# A nanobody against a NifU domain

The binder covers a largely helical surface of its target, along with an adjoining loop. That target is a NIF system FeS cluster assembly NifU C-terminal domain-containing protein from Burkholderiaceae.

Target: MSAQLDDFRRALTPTREGLEAAGFDFEVSEVEGRMKLKVIAGAGACEDCLVPKSLFRDMAVAEIREAGLPERDFDIVYPVDGRRS

Starting nanobody: QVQLQESGGGLVQAGGSLRLSCAASGRTDSSFFMGWFRQAPGKEREFVATVLWSSGSTVYADFVKGRFTLSRDNAKNMVYLQMNSLKPEDTAVYYCGAKDRFINPYSAGHYDYWGQGTQVTVSS

Predicted complex (target, then binder):
């Protein structure tokens, strides 16, 4: 399980690096059997600049497929998901 | 580094069609989005359409309303914008852009590379 999750982390390296270049950090975890892709805002990150979750999902699915990994459901969490104005 | 070259602009009557091409060269595997913006005289560069390079997913500005279609050819590193039902208000310089950052693709300020632009003029 943890080794399998690390495979997904490696496959998602281009997304992580692209987010880090924009001031975000990116965590991959597993909660109750579901993979969770969490975007974390660094100091000064433009939270409103994040791509819509649908595009994030398309990128992640493409990277997982390119790595030859099995398709797997996941949740995407943005910094603003717990805070609505 | 990515180099972009647009082609396919020209003069066309209202209701006509044009197909714009953008040839990309260099490190295109580092770009997340490639797409089209346009700029009319005295106006800011306006989002038209973009494609998420890895998946082929496309996003269009609301004013497009199905009139323009974006496509890509991964093997040739080409992006195409098929423009149908053209209107005089579509007159602008059309720019191909690419971005290395995985952030929203709607703002011209977020794009890292641009071509020189190709003029599209739609006469009434």
């Amino acid at each position: 399980m943890s080794a399998q999750l690390d495979d997904f982390r490696r496959a998602l390296t281009p997304t992580r690096e692209g987010l880090e270049a924009a001031g975000f950090d990116f965590e991959v975890s597993e909660v109750e059997g579901r993979m969770k892709l969490k975007v974390i805002a660094g100091a000064g990150a433009c939270e409103d600049c994040l791509v819509p979750k649908s595009l994030f999902r398309d990128m992640a699915v493409a990277e997982i497929r390119e790595a030859g990994l099995p398709e797997r459901d996941f949740d995407i969490v943005y910094p603003v998901d717990g805070r609505r104005s | 580094q990515v180099q972009l070259q647009e082609s396919g602009g020209g003069l066309v009557q209202a209701g006509g069609s044009l197909r714009l091409s953008c040839a990309a060269s260099g490190r295109t595997d580092s770009s997340f989005f490639m797409g089209w913006f346009r700029q009319a005289p005295g106006k800011e560069r306006e989002f038209v359409a973009t494609v998420l390079w890895s998946s082929g997913s496309t996003v269009y500005a609301d004013f497009v309303k199905g009139r323009f279609t974006l496509s890509r050819d991964n093997a040739k590193n080409m992006v195409y914008l098929q423009m149908n039902s053209l209107k005089p208000e579509d007159t602008a310089v059309y720019y191909c852009g690419a971005k290395d950052r995985f952030i929203n693709p709607y703002s011209a300020g977020h794009y890292d590379y641009w071509g020189q632009g190709t003029q599209v003029t739609v006469s009434s």

Every structure and outcome here is a computed view of the interface, and none comes from the lab. Numbering runs sequentially along each chain, without an antibody scheme. Mutations are always in the binder, and each design is compared with the template, the best design so far.

## The binder loops over the target's helices

Is the Phe32Met variant predicted to bind more tightly than the starting template?

Prediction: No, about as tightly. In CDR1, Phe32 rests against target Pro14, Gly18 and Met59, whereas methionine only grazes Pro14. Binder Phe102 gains a backbone hydrogen bond to Gly18. The ring at 32 seems dispensable.

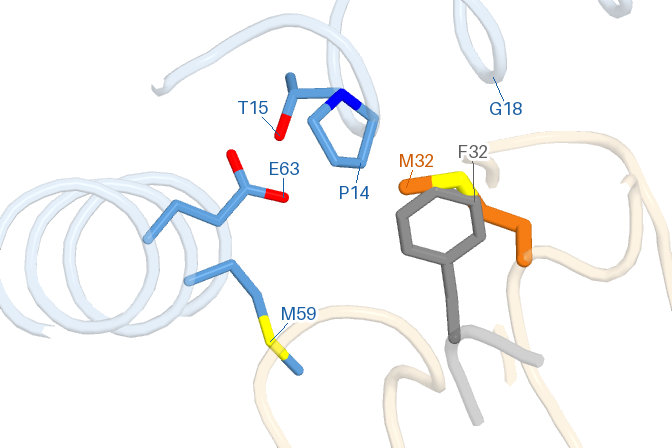
Phe32Met near target Pro14, Gly18 and Met59, with the old side chain gray, the new one orange and target residues blue. The close-ups each come from a single predicted structure, whose polar contacts are dashed; some don't hold up in repeat predictions, and the text doesn't count them.

Is Leu52Asn + Tyr106Ser expected to increase affinity?

Prediction: No; a decrease is expected. Leu52 in CDR2 meets target Met59, and Tyr106 in CDR3 meets target Pro52. With small polar replacements, the binder cannot be placed reliably. Losing either hydrophobic contact could be responsible.

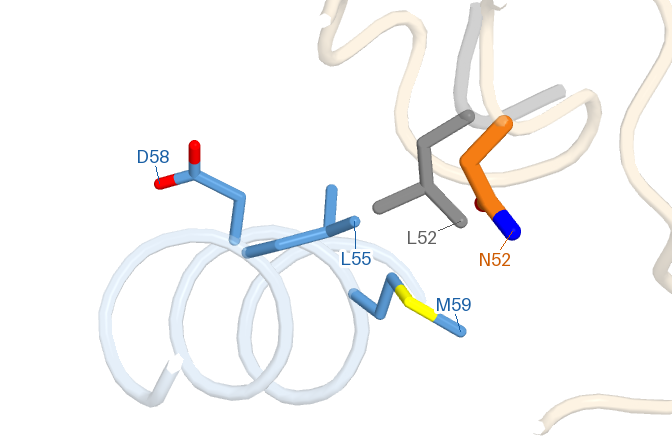
Leu52Asn near target Leu55, Asp58 and Met59.

Does Phe32Trp + Phe102Tyr bind more tightly in the model?

Prediction: No; binding is weaker. Phe102 in CDR3 fills a mostly nonpolar pocket formed by target Thr15, Gly18, Leu19, Val51, Phe56 and Met59. Enlarging both rings may crowd the site, but the modelled complex is too uncertain to tell.

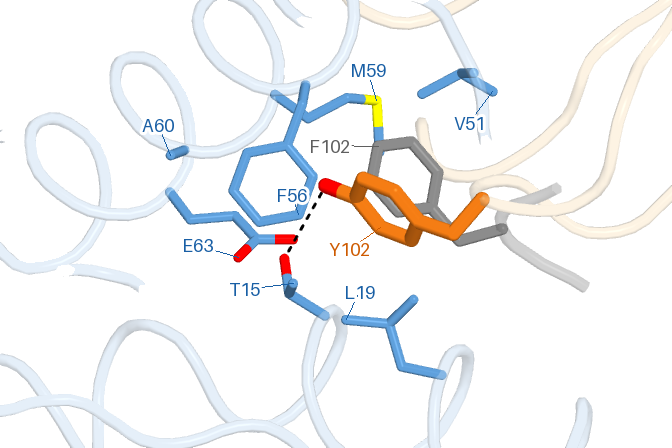
Phe102Tyr among target Thr15, Leu19, Val51, Phe56 and Met59.

Is the Ser54Arg + Ser55Thr variant predicted to bind more tightly?

Prediction: Yes, more tightly. In CDR2, Ser54 only skims target Met59 and Ala62. Arginine lies along Met59 and forms salt bridges with target Glu63 and Glu66, while Thr55 keeps serine's contact with target Asp58. Binder Arg101 and Phe102 also gain contacts. The longer reach at 54 plausibly helps, though neither mutation is tested alone. Both enter the template.

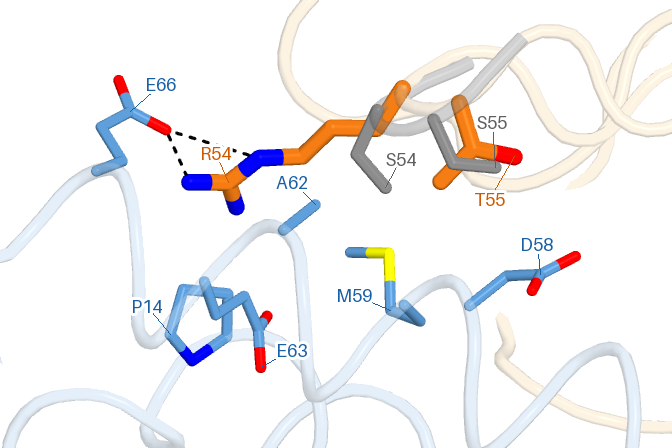
Ser54Arg + Ser55Thr beside target Asp58, Met59, Glu63 and Glu66.

Is Phe32Leu + Tyr106Phe expected to increase affinity?

Prediction: No; little change is expected. Leu32 makes no lasting target contact, while Phe106 meets target Pro52 as tyrosine does. Binder Phe102 loses its hold on target Gly18 and Leu19. The template stays.

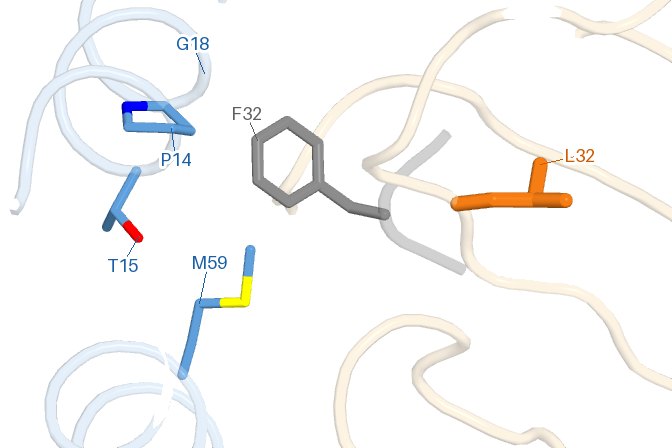
Phe32Leu near target Pro14, Gly18 and Met59.

Does Phe32Leu alone bind more tightly in the model?

Prediction: Yes, it binds more tightly. Leucine merely brushes target Met59, and binder Phe33, Arg101 and Phe102 each lose a contact, so the contacts do not explain the gain. Comparison with the previous design suggests that removing the Tyr106 hydroxyl offsets it. Leu32 is kept.

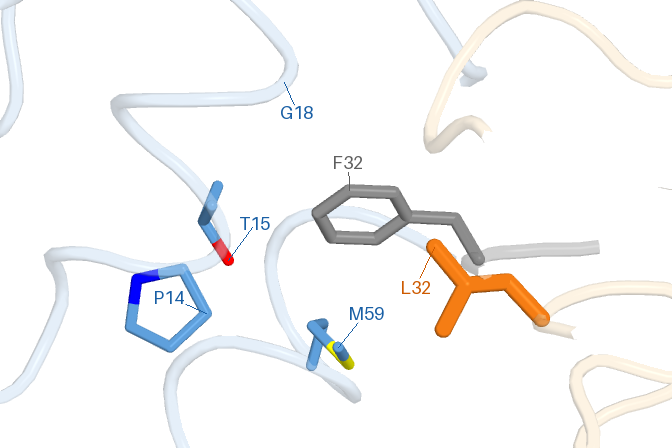
Phe32Leu beside target Pro14, Thr15, Gly18 and Met59.

## Around target Asp48, Pro52 and Asp58

Is the Lys99Leu + Ser107Arg variant predicted to bind more tightly?

Prediction: Yes, more tightly. Neither original CDR3 residue holds the target, and Leu99 does not either. Arg107, however, forms a salt bridge with target Asp48, and binder Phe33 regains target Val51. The charge pair may help, but an indirect effect of Leu99 is also possible. Both are carried forward.

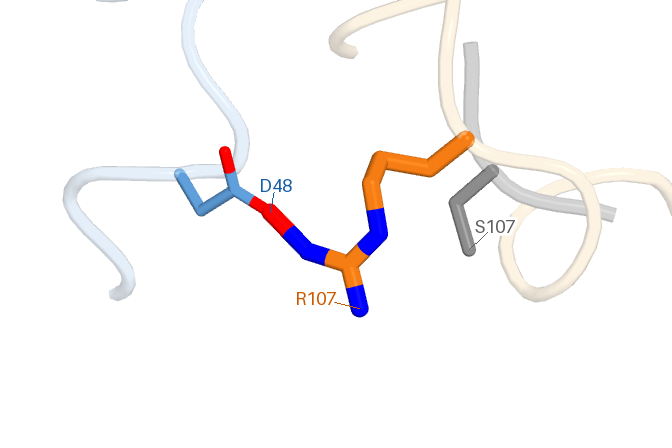
Ser107Arg beside target Asp48.

Is Tyr106Trp expected to increase affinity?

Prediction: Yes, an increase is expected. Tryptophan offers target Pro52 a broader aromatic face and, like tyrosine, carries a hydrogen-bond donor. Binder Arg101 now meets target Ala21 and Ala22, and Phe102 recovers its backbone bond to Gly18. These changes apparently outweigh several losses, including the Arg107 salt bridge. Trp106 joins the template.

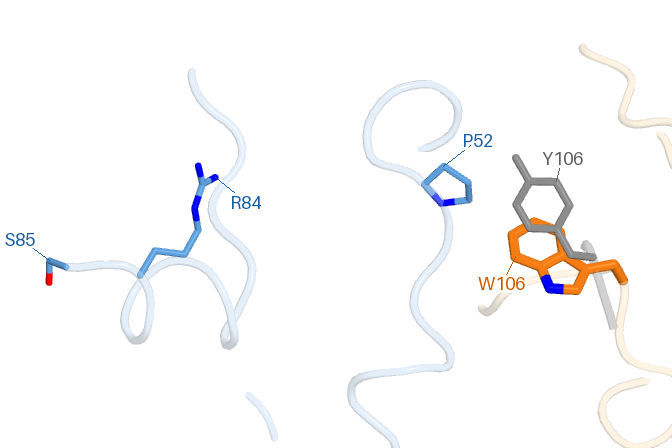
Tyr106Trp with target Pro52, Arg84 and Ser85.

Does Leu32Ile + Ser57Asp bind more tightly in the model?

Prediction: Yes, it binds more tightly. Ile32, like leucine, hardly reaches the target. In CDR2, Asp57 trades serine's hydrogen bond to target Asp58 for close contact with Leu55 and Asp58. Neighboring negative charges should repel, so the gain is not readily explained. Both mutations are kept.

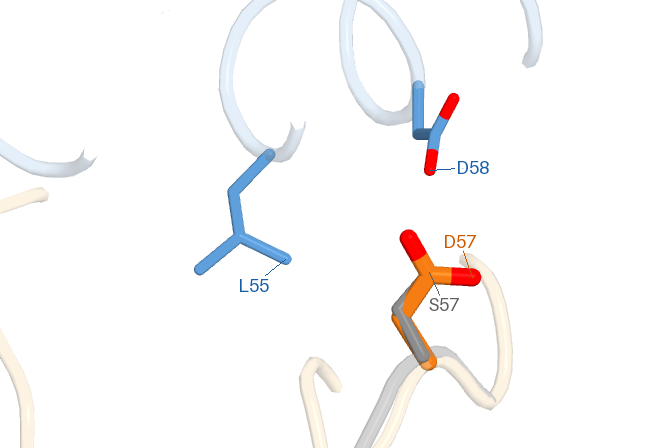
Ser57Asp next to target Leu55 and Asp58.

## The pocket and the CDR3 contacts beside it

Is the Leu52Thr + Phe102Tyr variant predicted to bind more tightly?

Prediction: No, far less tightly. Thr52 still meets target Met59 and Tyr102 keeps phenylalanine's contacts, although binder Arg54 loosens against target Glu63. The contacts reveal little. Burying a hydroxyl in the nonpolar pocket may be costly, as may the smaller, more polar residue at 52.

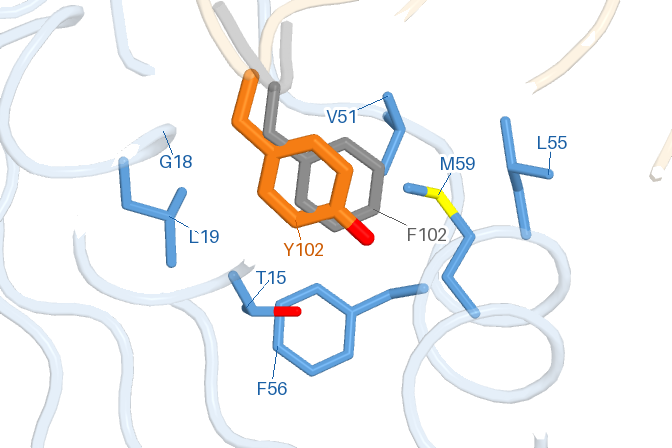
Phe102Tyr amid target Leu19, Val51, Phe56 and Met59.

Is Arg101Val + Phe102Ser expected to increase affinity?

Prediction: No; a large decrease is expected. Valine is much shorter than the arginine lying across target Ala21 and Ala22, and serine is too small to fill phenylalanine's pocket. No dependable binding arrangement emerges, so the loss of nonpolar contact is only a likely explanation.

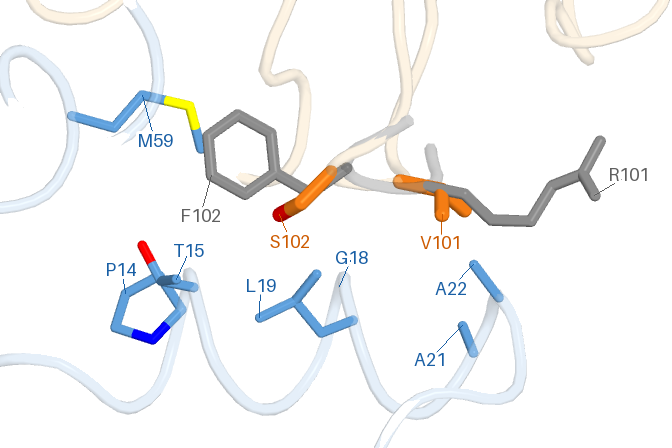
Arg101Val + Phe102Ser near target Leu19, Ala21, Ala22 and Met59.

Does Leu52Ile + Arg101Gly bind more tightly in the model?

Prediction: No; binding is much weaker. Ile52 meets target Leu55 instead of Met59, and binder Thr55 and Asp57 each lose a contact. Gly101 gives up arginine's coverage of target Ala21 and Ala22 and may loosen CDR3. New contacts from binder Ile32 and Ile103 do not compensate.

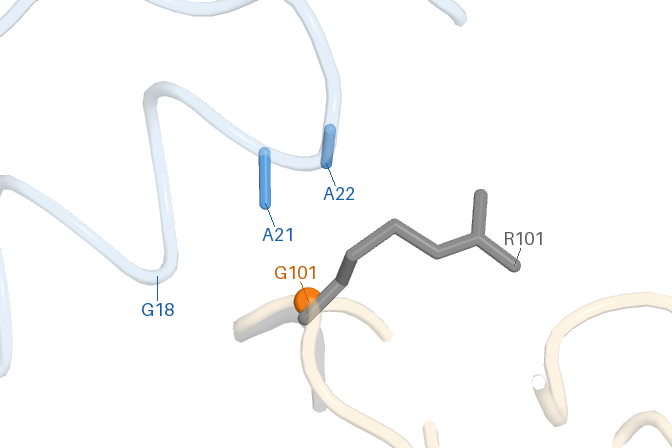
Arg101Gly near target Gly18, Ala21 and Ala22.

Is the Arg101Tyr + Asn104Asp variant predicted to bind more tightly?

Prediction: No, far less tightly. Tyr101 reaches target Ala21 but not Ala22. Asp104 keeps the backbone-to-backbone bond with target Cys49 but, lacking asparagine's amide donor, loses the side-chain bond to that backbone. Both mutations also make the binder more negative against an acidic target, which may contribute.

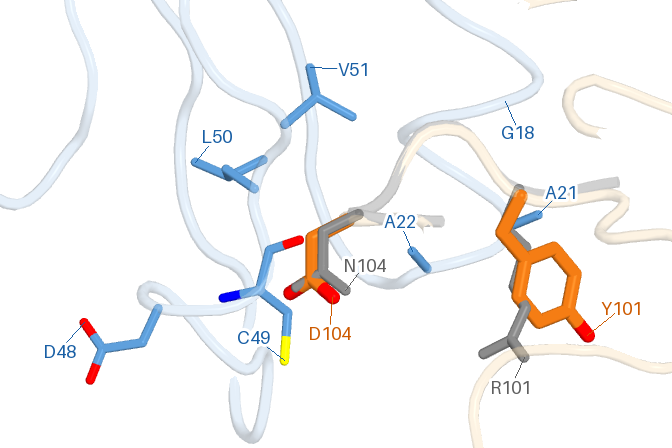
Arg101Tyr + Asn104Asp with target Ala21, Ala22, Asp48 and Cys49.

Is Asp100Lys + Arg107Tyr expected to increase affinity?

Prediction: No; little change is expected. Position 100 only grazes target Gly18 with either charge. Arg107 now just skims target Cys46, Asp48 and Cys49, and tyrosine makes no lasting contact. Both positions seem peripheral, and neither mutation is kept.

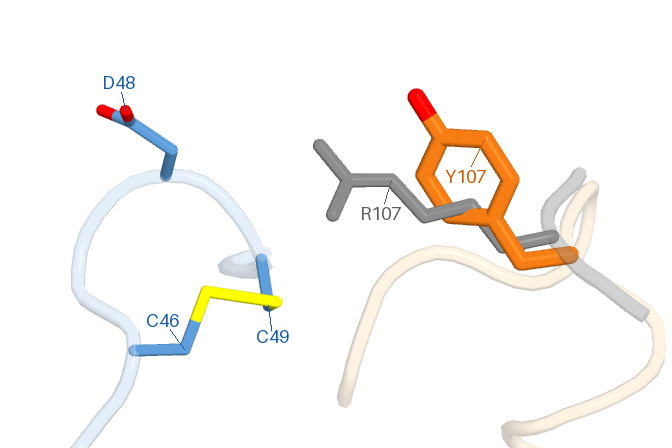
Arg107Tyr near target Cys46, Asp48 and Cys49.

## Target Met59 and its surroundings

Does Arg54Phe + Asn104Gly bind more tightly in the model?

Prediction: No; binding is weaker. Phe54 covers target Met59, Ala62 and Glu63 but gives up the Pro14 contact and the salt bridges. Gly104 keeps only the backbone-to-backbone bond with target Cys49. Either mutation could account for the decline.

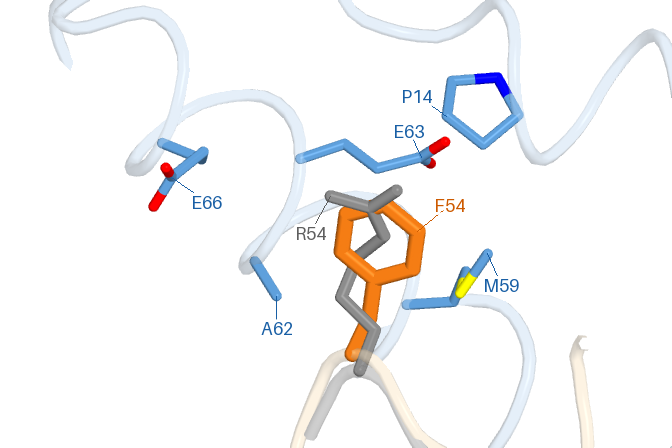
Arg54Phe beside target Met59, Ala62, Glu63 and Glu66.

Is the Ile32Asp + Thr55Arg variant predicted to bind more tightly?

Prediction: No, far less tightly. Asp32 still only skims target Gly18, but brings charge near a nonpolar patch. Arg55 leaves target Asp58 for Met59 and Ala62, possibly crowding binder Arg54, which loses its salt bridge to Glu66. Binder Asp57 also slips off target Leu55.

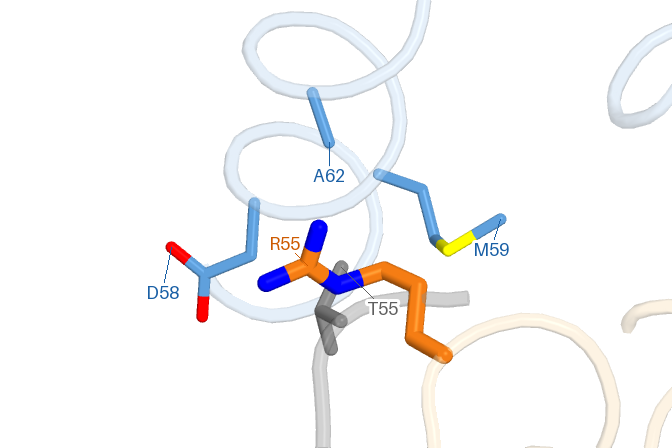
Thr55Arg near target Asp58, Met59 and Ala62.

Is Arg54Leu expected to increase affinity?

Prediction: No; little change is expected. Leucine covers target Met59, Ala62 and Glu63 without arginine's salt bridges, suggesting that nonpolar contact can stand in for charge here. Phenylalanine makes the same contacts, which points tentatively to Asn104Gly as the cause of that earlier decline. Arg54 stays.

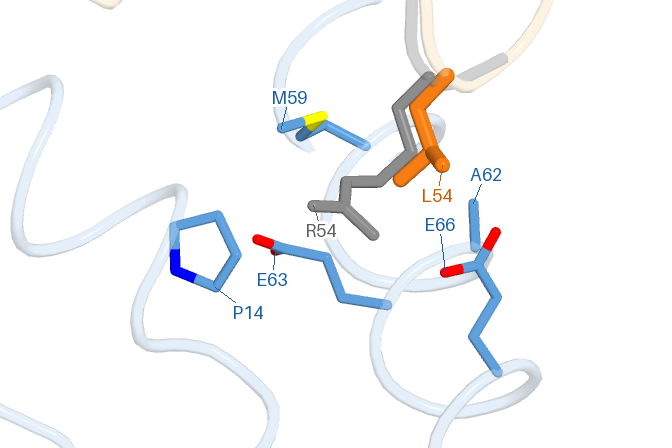
Arg54Leu beside target Met59, Ala62, Glu63 and Glu66.

Does Asp100Asn + Phe102Gln bind more tightly in the model?

Prediction: No; binding is weaker. Asn100 remains at the fringe near target Gly18. Gln102 keeps the backbone bond but loses target Thr15, Phe56 and Met59, and binder Arg54 and Asp57 shed contacts too. A polar amide probably fills this pocket poorly.

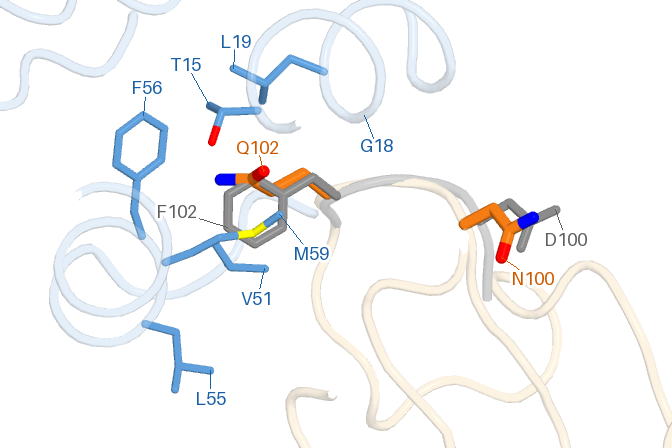
Asp100Asn + Phe102Gln with target Gly18, Leu19, Phe56 and Met59.

## What this target wants

The best design carries Phe32Ile + Ser54Arg + Ser55Thr + Ser57Asp + Lys99Leu + Tyr106Trp + Ser107Arg. It is predicted to bind far more tightly than the start, with a confidently modelled interface.

Final nanobody: QVQLQESGGGLVQAGGSLRLSCAASGRTDSSIFMGWFRQAPGKEREFVATVLWRTGDTVYADFVKGRFTLSRDNAKNMVYLQMNSLKPEDTAVYYCGALDRFINPWRAGHYDYWGQGTQVTVSS

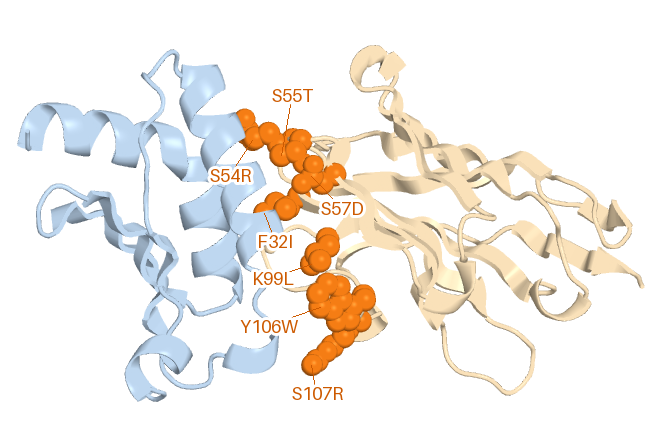
The whole final complex, with the target pale blue, the binder pale orange and side chains that differ from the start as orange spheres.

The predictions favor a binder with Phe102 in the nonpolar pocket, flanked by Arg101 over target Ala21 and Ala22 and by Asn104 donating a hydrogen bond to the target's Cys49 backbone. Leu52 against target Met59 completes this core. Every design altering these positions fares worse, though each carries a second mutation. Unchanged binder Phe33 covers target Val51 and Leu55, while Ile103 and His110 meet target Cys49.

Around the core, the predictions favor a broad aromatic at 106, preferably tryptophan, against target Pro52. Position 54 suits a side chain that can cover target Met59 and Ala62, with arginine and leucine about equal. Position 32 suits leucine or isoleucine, and the small Thr55 and Asp57 fit beside target Asp58. Positions 100 and 107 appear tolerant.

The changes to avoid, as far as paired mutations can show, are polar groups at 102, shorter or bulkier substitutes for Arg101 and Leu52, loss of the amide at 104, and the combination of aspartate at 32 with arginine at 55.